The target is a glyoxalase/bleomycin resistance/extradiol dioxygenase family protein from Bacteroidota.

Target sequence: MRLNLLVIRTSYPEILKEQYEKLGLEFDYHRHGNGPFHYASEQNGFVFEIYPLTKSMEKADNSLRLGFDIQELKTKIRSLENSNWKILSEPKETEWGLTALIQDLDGRKIELKNK

Starting minibinder sequence: SSKEGISLAKSIVKNLAKAVKEGDEDRLDQAERSLSHLIRHQADKKVLEELLDFLKEQKKKQDDKGKKLFEKYIKKAEKAIAKQ

The two are predicted to dock like this:
Amino acid sequence: MRLNLLVIRTSYPEILKEQYEKLGLEFDYHRHGNGPFHYASEQNGFVFEIYPLTKSMEKADNSLRLGFDIQELKTKIRSLENSNWKILSEPKETEWGLTALIQDLDGRKIELKNK
Amino acid sequence: SSKEGISLAKSIVKNLAKAVKEGDEDRLDQAERSLSHLIRHQADKKVLEELLDFLKEQKKKQDDKGKKLFEKYIKKAEKAIAKQ
């Protein structure tokens, strides 16, 4: 068994999609039947999707934490400095290698590991 | 912080202007929903004031139809600022 789908919801789908594009994800914009238009990224059988909030939601849930492997982490972090990403921890060496911590516009914390 | 909110506001206004220019009705609806959500829920007056400035700047670049759309959101932002 493996995780094959992650869906997050936001009040700002296009801007959130642009944030994750800067990490290297590529998105398609589509809908399923009469459902809402949303952004979907698929790589190696894993689907990452960004949906608008449902009518009953007042705000996005930001308790989720994600991790990504990033080539050239220091260069990547510099490219994010003038974007909607908040840099919580600059790249530093850990027992798991060079890592950084960033935060998306909804407040989700994202761990980046240099590969 | 005000920096993050201002960056978000600028991004929303840029995307609204692009959707209007391209005639993309689905992205226009999305951008209008995002902008309305920001105006309704933003507690930071500085962010709302910067949003108002971004909207006014974009209005100047618009044709008559776009000017009406941006004026709607200018009025909503002004009302939100007055309630602070």

All structures here, and all verdicts on whether a change helps or hurts binding, are computed rather than measured.

## Variant 1

With Ser11Leu in the binder's first helix, binding is predicted to be impaired. The serine lies against target Ile15 and hydrogen-bonds to target Asn84; leucine keeps only the packing. Binder Leu8 also loses its backbone hydrogen bond to Asn84, and binder Glu4 and Asn15 lose contacts, although binder Arg27 now meets target Tyr29. The hydroxyl probably helps hold this helix in register, and serine stays.

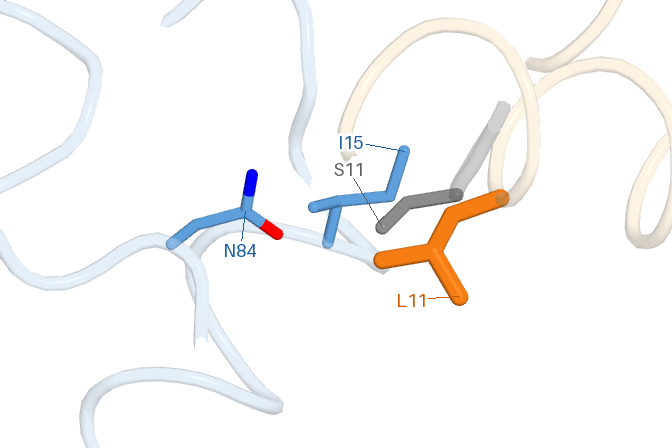
Binder Ser11Leu, with the old side chain in gray, the new one in orange, and target Ile15 and Asn84 in blue. Dashes in these pictures mark polar contacts in a single prediction; the text goes by what most predictions agree on, which may be fewer bonds.

## Variant 2

Here's the takeaway for Leu8Met and Asn15Gly in the first helix, with Ser34Ala in the second: predicted binding deteriorates sharply. In the starting design, binder Leu8 rests on target Tyr12 and Ile15, binder Asn15 touches target Glu14, and binder Ser34 hydrogen-bonds to the backbone of target Ser11. The variant cannot be placed reliably on the target, so we can neither read new contacts nor single out one substitution.

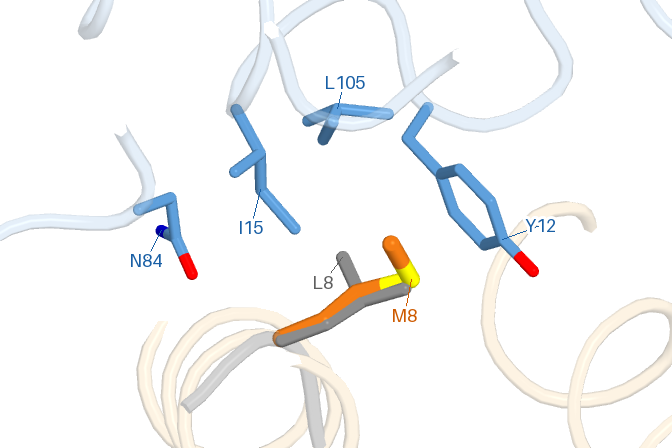
Leu8Met, with the variant laid onto the earlier design's pose, beside target Tyr12, Ile15, Asn84 and Leu105.

## Variant 3

With Ser7Leu in the first helix and Arg27Lys and Gln30His in the second, the binder's hold is expected to loosen. Position 7 trades a hydrogen bond to target Asn84 for contact with target Asn82. Histidine at 30 keeps target Pro13 and reaches Phe37, but lacks glutamine's hydrogen bonds to target Tyr29 and the Glu14 backbone. The lysine forms a salt bridge with Glu14, which arginine only grazed, yet this apparently cannot offset the lost hydrogen bonds.

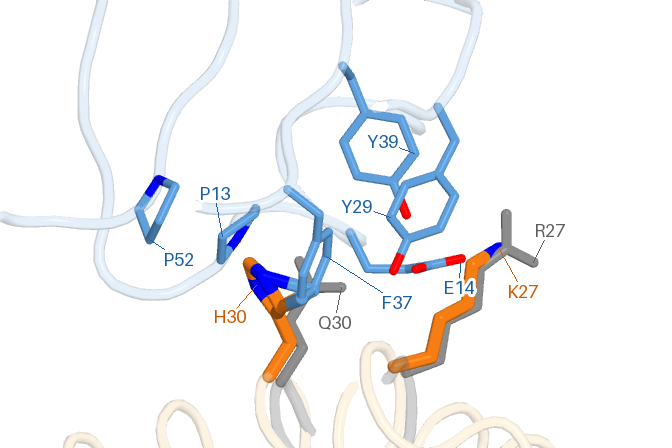
Gln30His and Arg27Lys among target Pro13, Glu14, Tyr29, Phe37 and Tyr39.

## Variant 4

Under Leu8Met, Asn15Lys and Arg27Tyr, which span both interface helices, modelled binding is severely impaired. A lysine near target Glu14 looks chemically reasonable, as does an aromatic ring where binder Arg27 skims target Tyr29 and Tyr39. But no trustworthy arrangement of the complex emerges to show either interaction. Leu8Met is shared with variant 2, which makes it a suspect without isolating it.

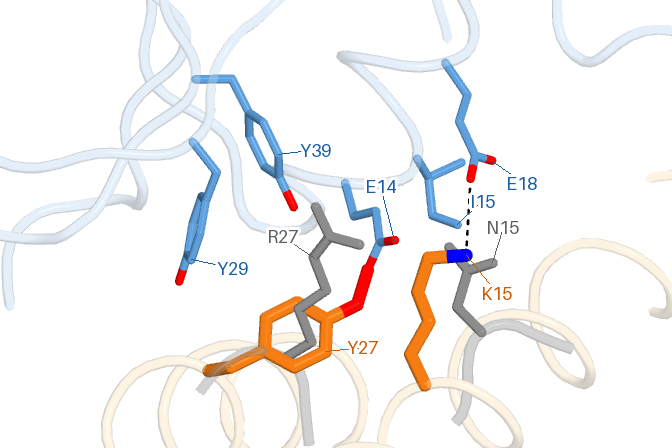
Asn15Lys and Arg27Tyr near target Glu14, Ile15, Glu18, Tyr29 and Tyr39.

## Variant 5

The takeaway for Leu8Gly alone is that predicted binding deteriorates badly. Glycine removes the hydrophobic side chain that covers target Tyr12 and Ile15, and the binder no longer has a well-defined position. The likely cause is that lost packing, perhaps compounded by glycine's tendency to destabilize a helix.

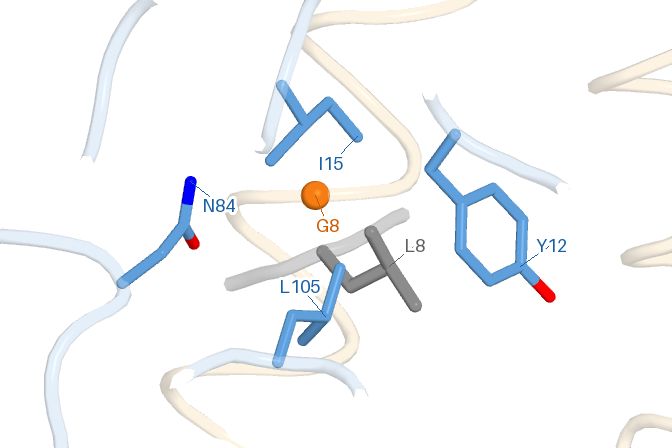
Leu8Gly beside target Tyr12, Ile15, Asn84 and Leu105.

## Variant 6

Once Ser34Leu, His37Tyr and Leu38Thr are present in the second helix, the binder's hold is expected to loosen greatly. Binder Ser34 and His37 originally hydrogen-bond to target Ser11, but now the binder docks differently. Its Leu34 meets target Tyr12, Ile15 and Leu105, its Tyr37 lies on target Ser83 and Asn84, and its Thr38 loses the leucine's faint contact with Tyr12. Since the whole binder has moved, this says little about each substitution in the original arrangement.

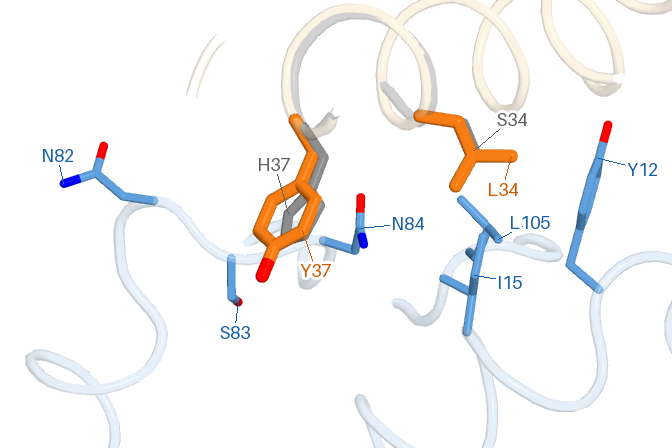
Ser34Leu and His37Tyr, with the old binder laid onto the new pose, near target Tyr12, Ile15, Ser83, Asn84 and Leu105.

## Variant 7

Binding under Ser34Thr, in the second helix, is predicted to be severely impaired. The serine tucks against target Tyr12 while hydrogen-bonding to the backbone of target Ser11. Threonine keeps a hydroxyl and adds only a methyl group, yet the complex becomes too uncertain to interpret. Plausibly there is no room for a branch so close to the target's main chain.

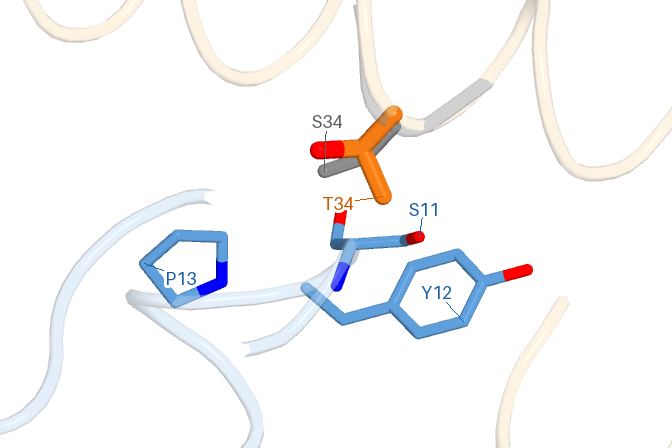
Ser34Thr, with the variant laid onto the earlier design's pose, beside target Ser11, Tyr12 and Pro13.

## Variant 8

Here's the takeaway for His37Tyr by itself: predicted binding improves. From the second helix, histidine hydrogen-bonds to target Ser11 and Tyr12. Tyrosine keeps the bond to Ser11, packs against target Ser11, Tyr12 and Leu53, and hydrogen-bonds to the backbone of target Glu58. Its longer, hydroxyl-tipped side chain seems to reach a loop that histidine cannot. The same substitution was part of variant 6, so a losing combination can conceal a useful change. This becomes the best design so far.

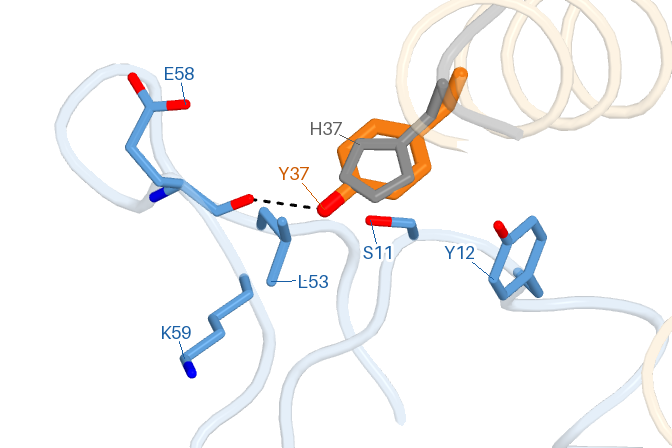
His37Tyr among target Ser11, Tyr12, Leu53, Glu58 and Lys59.

## Variant 9

With Lys18Arg added in the first helix, the binder's hold is expected to stay about the same. Neither side chain engages the target consistently, and the positive charge is conserved. Binder Asn15 stops packing against target Glu14, at no evident cost. The best design so far keeps Lys18.

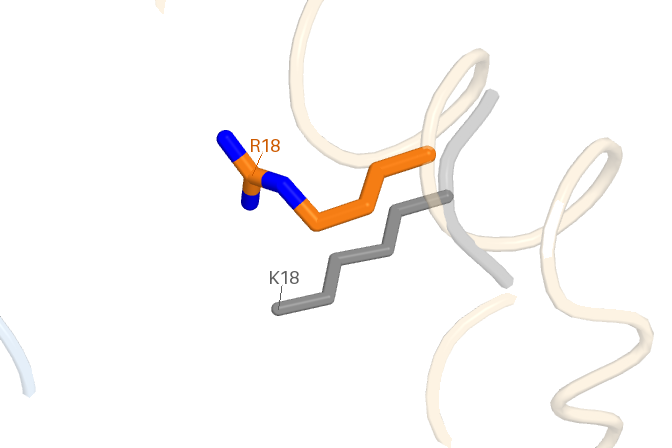
Lys18Arg, with no target residue close enough to be drawn.

## Variant 10

Under Leu8Lys, Tyr37Arg and Leu38Arg, computed binding is heavily impaired. In the best design so far, these binder residues all lean on target Tyr12, from both helices. Their replacements leave no dependable docking. Surrounding an aromatic ring with charged groups that prefer water is probably costly, though their separate effects are unknown.

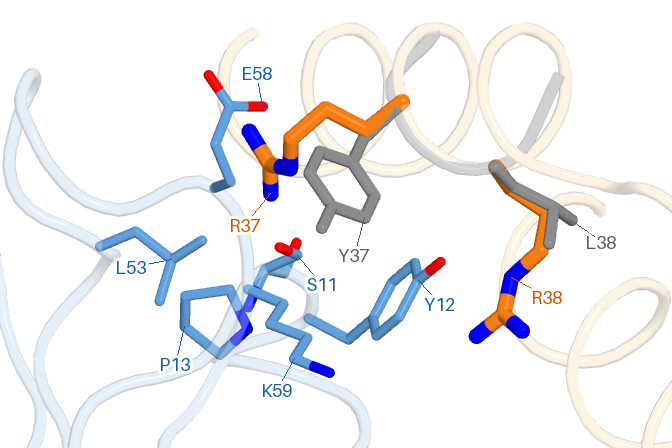
Tyr37Arg and Leu38Arg, with the variant laid onto the earlier design's pose, near target Ser11, Tyr12, Leu53 and Glu58.

## Variant 11

For Ser34Val in the second helix, the takeaway is a steep fall in predicted binding. Valine is branched like threonine and also lacks the hydroxyl that serine offers the backbone of target Ser11. Again the binder finds no convincing seat. Together, these single substitutions suggest that the space beside target Tyr12 needs a small, unbranched residue.

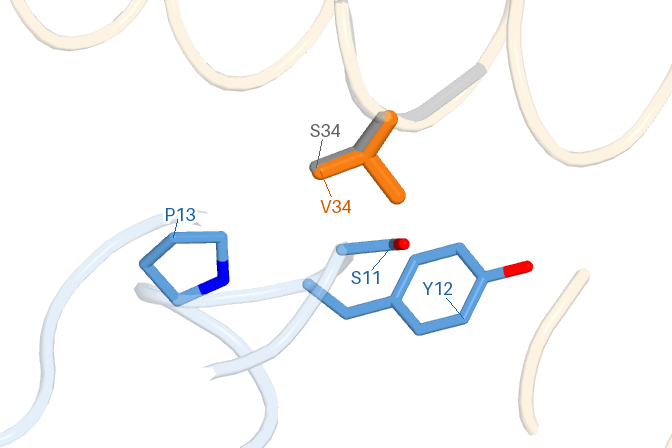
Ser34Val, with the variant laid onto the earlier design's pose, beside target Ser11, Tyr12 and Pro13.

## Variant 12

Provided Ile12Leu, Asn15Val and Asp26Pro are present together, the binder's hold is predicted to tighten. In the first helix, Leu12 covers target Tyr12 and Ile15 as isoleucine did. Binder Val15 gives up a hydrogen bond that asparagine makes to target Glu18 in the preceding best design, but adds target Ile15 to its contact with Glu14. In the second helix, Pro26 rests on target Phe37, which aspartate only brushed, and neighbouring Arg27 gains packing with target Tyr29 and a hydrogen bond to target Tyr39.

A better nonpolar fit is a reasonable explanation, but no one substitution can take the credit. All three join Tyr37 in the best design so far.

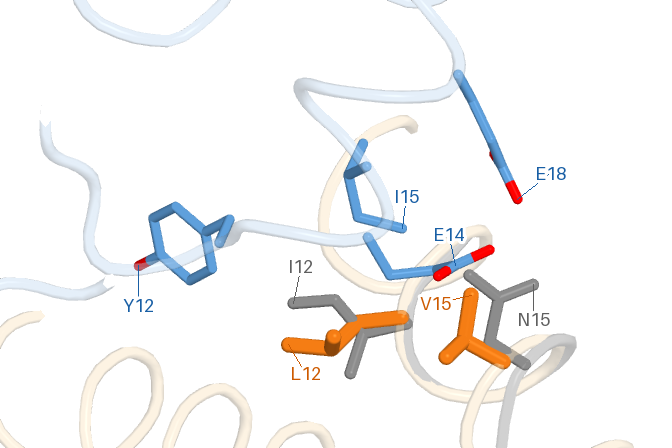
Asn15Val and Ile12Leu beside target Tyr12, Glu14, Ile15 and Glu18.

## Variant 13

With Glu4Arg and Leu8Pro in the first helix and Arg27Met in the second, modelled binding is greatly impaired. Binder position 4 loses its salt bridge to target Lys86. Methionine at 27 still lies on target Tyr29 and Tyr39, but without arginine's salt bridge to target Glu14 or hydrogen bond to Tyr39. Binder Pro8 leaves target Tyr12 and Ile15 for Leu105, and hydrogen bonding to target Asn84 passes from binder residues 7 and 8 to the backbone of Ile6. Lost charge pairing and a proline-distorted helix could both contribute.

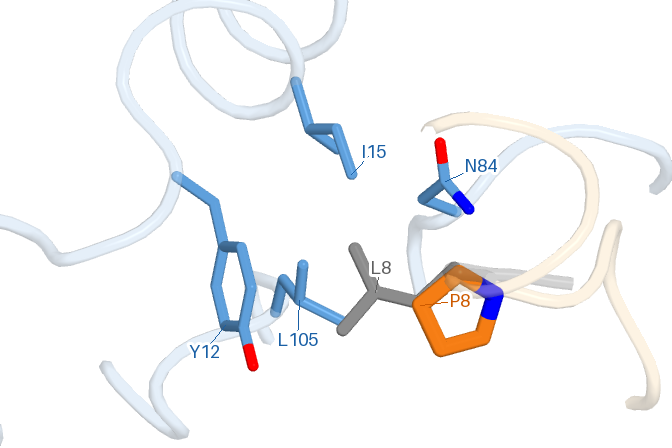
Leu8Pro beside target Tyr12, Ile15, Asn84 and Leu105.

## Variant 14

Here's the takeaway for Leu8Ala, Leu12Ile and Val15Ala, all in the first helix: predicted binding deteriorates. Binder Ala8 keeps the backbone hydrogen bond to target Asn84 and touches Leu105, but no longer reaches target Tyr12 or Ile15. Binder Ala15 also loses Ile15, while position 12 keeps its partners. The helix appears to stay in place while covering less of the hydrophobic patch.

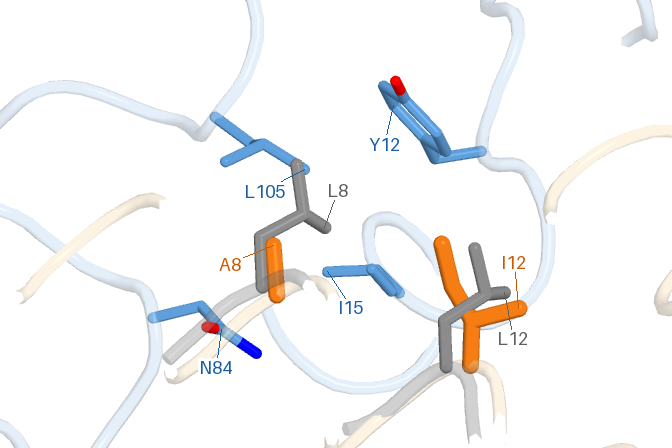
Leu8Ala and Leu12Ile near target Tyr12, Ile15, Asn84 and Leu105.

## Variant 15

With Gln30Phe in the second helix, the binder's hold is expected to loosen. In the best design so far, glutamine simply rests on target Pro13. Phenylalanine adds target Tyr29, Phe37, Tyr39 and Pro52, and binder Pro26 gains Tyr29, while binder Leu38 comes off target Tyr12. The contacts do not readily explain the result, though the bulky ring may lever the far part of the helix away.

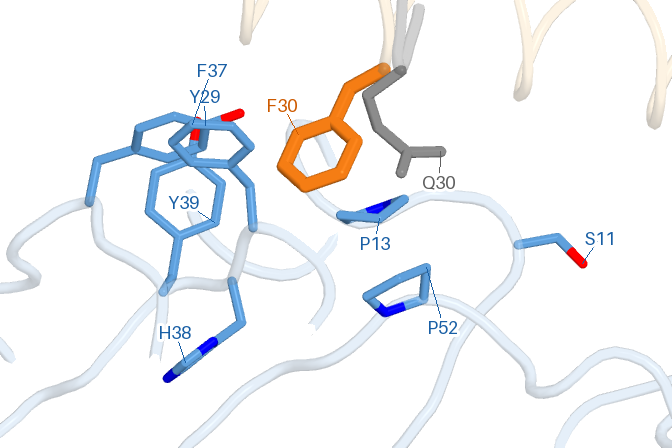
Gln30Phe among target Pro13, Tyr29, Phe37, Tyr39 and Pro52.

## Variant 16

Binding under Leu8Met, Pro26Phe and Ser34Ala is predicted to be severely impaired. These replace the binder's leucine on target Tyr12 and Ile15, its proline on target Phe37, and its hydroxyl at the backbone of target Ser11. No credible complex remains to inspect. Leu8Met and Ser34Ala also came together in variant 2, so the phenylalanine need not be responsible.

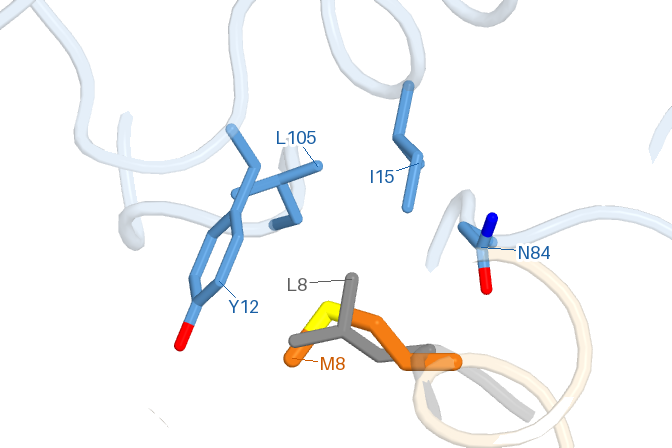
Leu8Met beside target Tyr12, Ile15, Asn84 and Leu105.

## Variant 17

The takeaway for Ser7Asp in the first helix, with Tyr37Phe and Leu38Val in the second, is a large drop in computed binding. Binder Phe37 still packs against target Ser11 and Tyr12 but has no hydroxyl for the backbone of target Glu58; binder Val38 retains Tyr12. Binder Asp7 hardly reaches target Asn84, and the hydrogen bonds to that residue from binder positions 7, 8 and 11 vanish, as does binder Glu4's packing with target Lys86. Since much of the packing survives, the polar losses are the likelier cause.

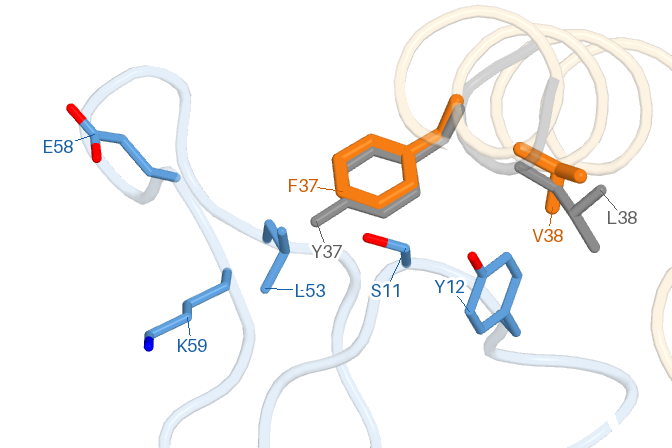
Tyr37Phe and Leu38Val near target Ser11, Tyr12, Leu53 and Glu58.

## Variant 18

Once Ser7Glu, Arg27Lys and Ser34Ala are present, the binder's hold is predicted to loosen markedly. In the first helix, Glu7 loses serine's hydrogen bond to target Asn84. In the second, Lys27 preserves the salt bridge to target Glu14 but not the bond to Tyr39, and Ala34 touches target Tyr12 but cannot bond to the target's Ser11 backbone. Binder Gln30 regains hydrogen bonds to target Tyr29 and the Glu14 backbone, apparently too little to compensate.

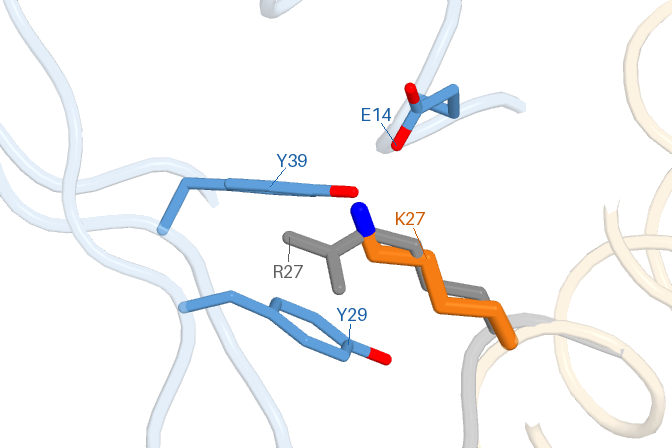
Arg27Lys beside target Glu14, Tyr29 and Tyr39.

## Variant 19

Under Val15Thr in the first helix, predicted binding is essentially preserved. Threonine has valine's shape with a hydroxyl in place of a methyl, and it keeps contact with target Glu14 while losing target Ile15. That particular contact therefore seems dispensable. With no clear gain, valine stays.

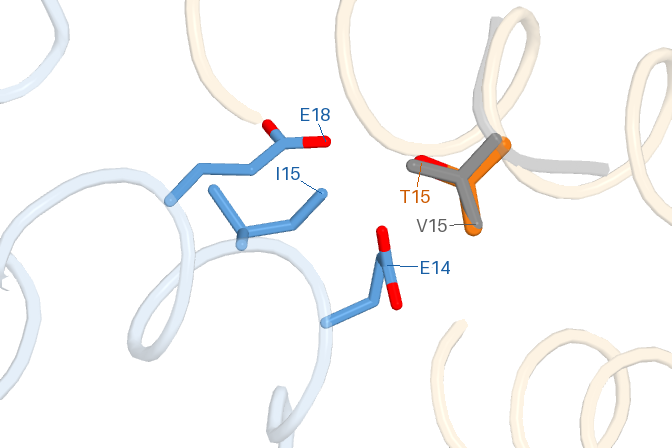
Val15Thr beside target Glu14, Ile15 and Glu18.

## What this target wants

The best design overall is variant 12, carrying Ile12Leu, Asn15Val, Asp26Pro and His37Tyr. It is predicted to bind far better than the starting design, and its interface is modelled with confidence.

Final sequence: SSKEGISLAKSLVKVLAKAVKEGDEPRLDQAERSLSYLIRHQADKKVLEELLDFLKEQKKKQDDKGKKLFEKYIKKAEKAIAKQ

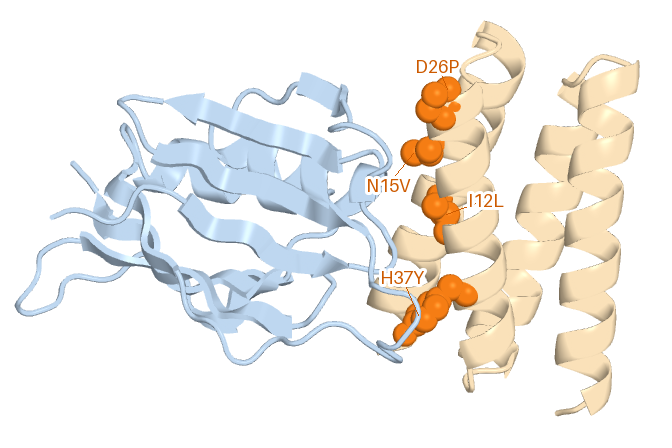
The whole final complex, with the target in pale blue, the binder in pale orange, and side chains that differ from the start as orange spheres.

The predictions favor hydrophobic cover over target Tyr12 and Ile15, supplied by binder Leu8 and Leu12, with Leu38 and Val15 alongside. Leucine at 8 has the strongest support: every variant replacing it fares worse, although only glycine was tested alone. Position 15 accepts threonine about as well as valine.

Around that patch, they favor well-placed hydroxyls. Binder Ser7 and Ser11 hydrogen-bond to target Asn84, binder Ser34 fits against the backbone of target Ser11, and binder Tyr37 lies on target Tyr12 while reaching the backbone of Glu58. Farther out, the best design pairs binder Glu4 with target Lys86, sets binder Pro26 on target Phe37, and uses binder Arg27 to engage target Glu14, Tyr29 and Tyr39, though these positions were never changed alone.

The predictions argue against branched side chains at binder position 34, leucine at 11, phenylalanine at 30, and glycine at 8. Less directly, they disfavor larger or acidic residues at 7 and positive charges around target Tyr12. Extra packing alone is no guarantee of improvement: the favored changes add contact while leaving the binder's Leu8 and its interface serines in place.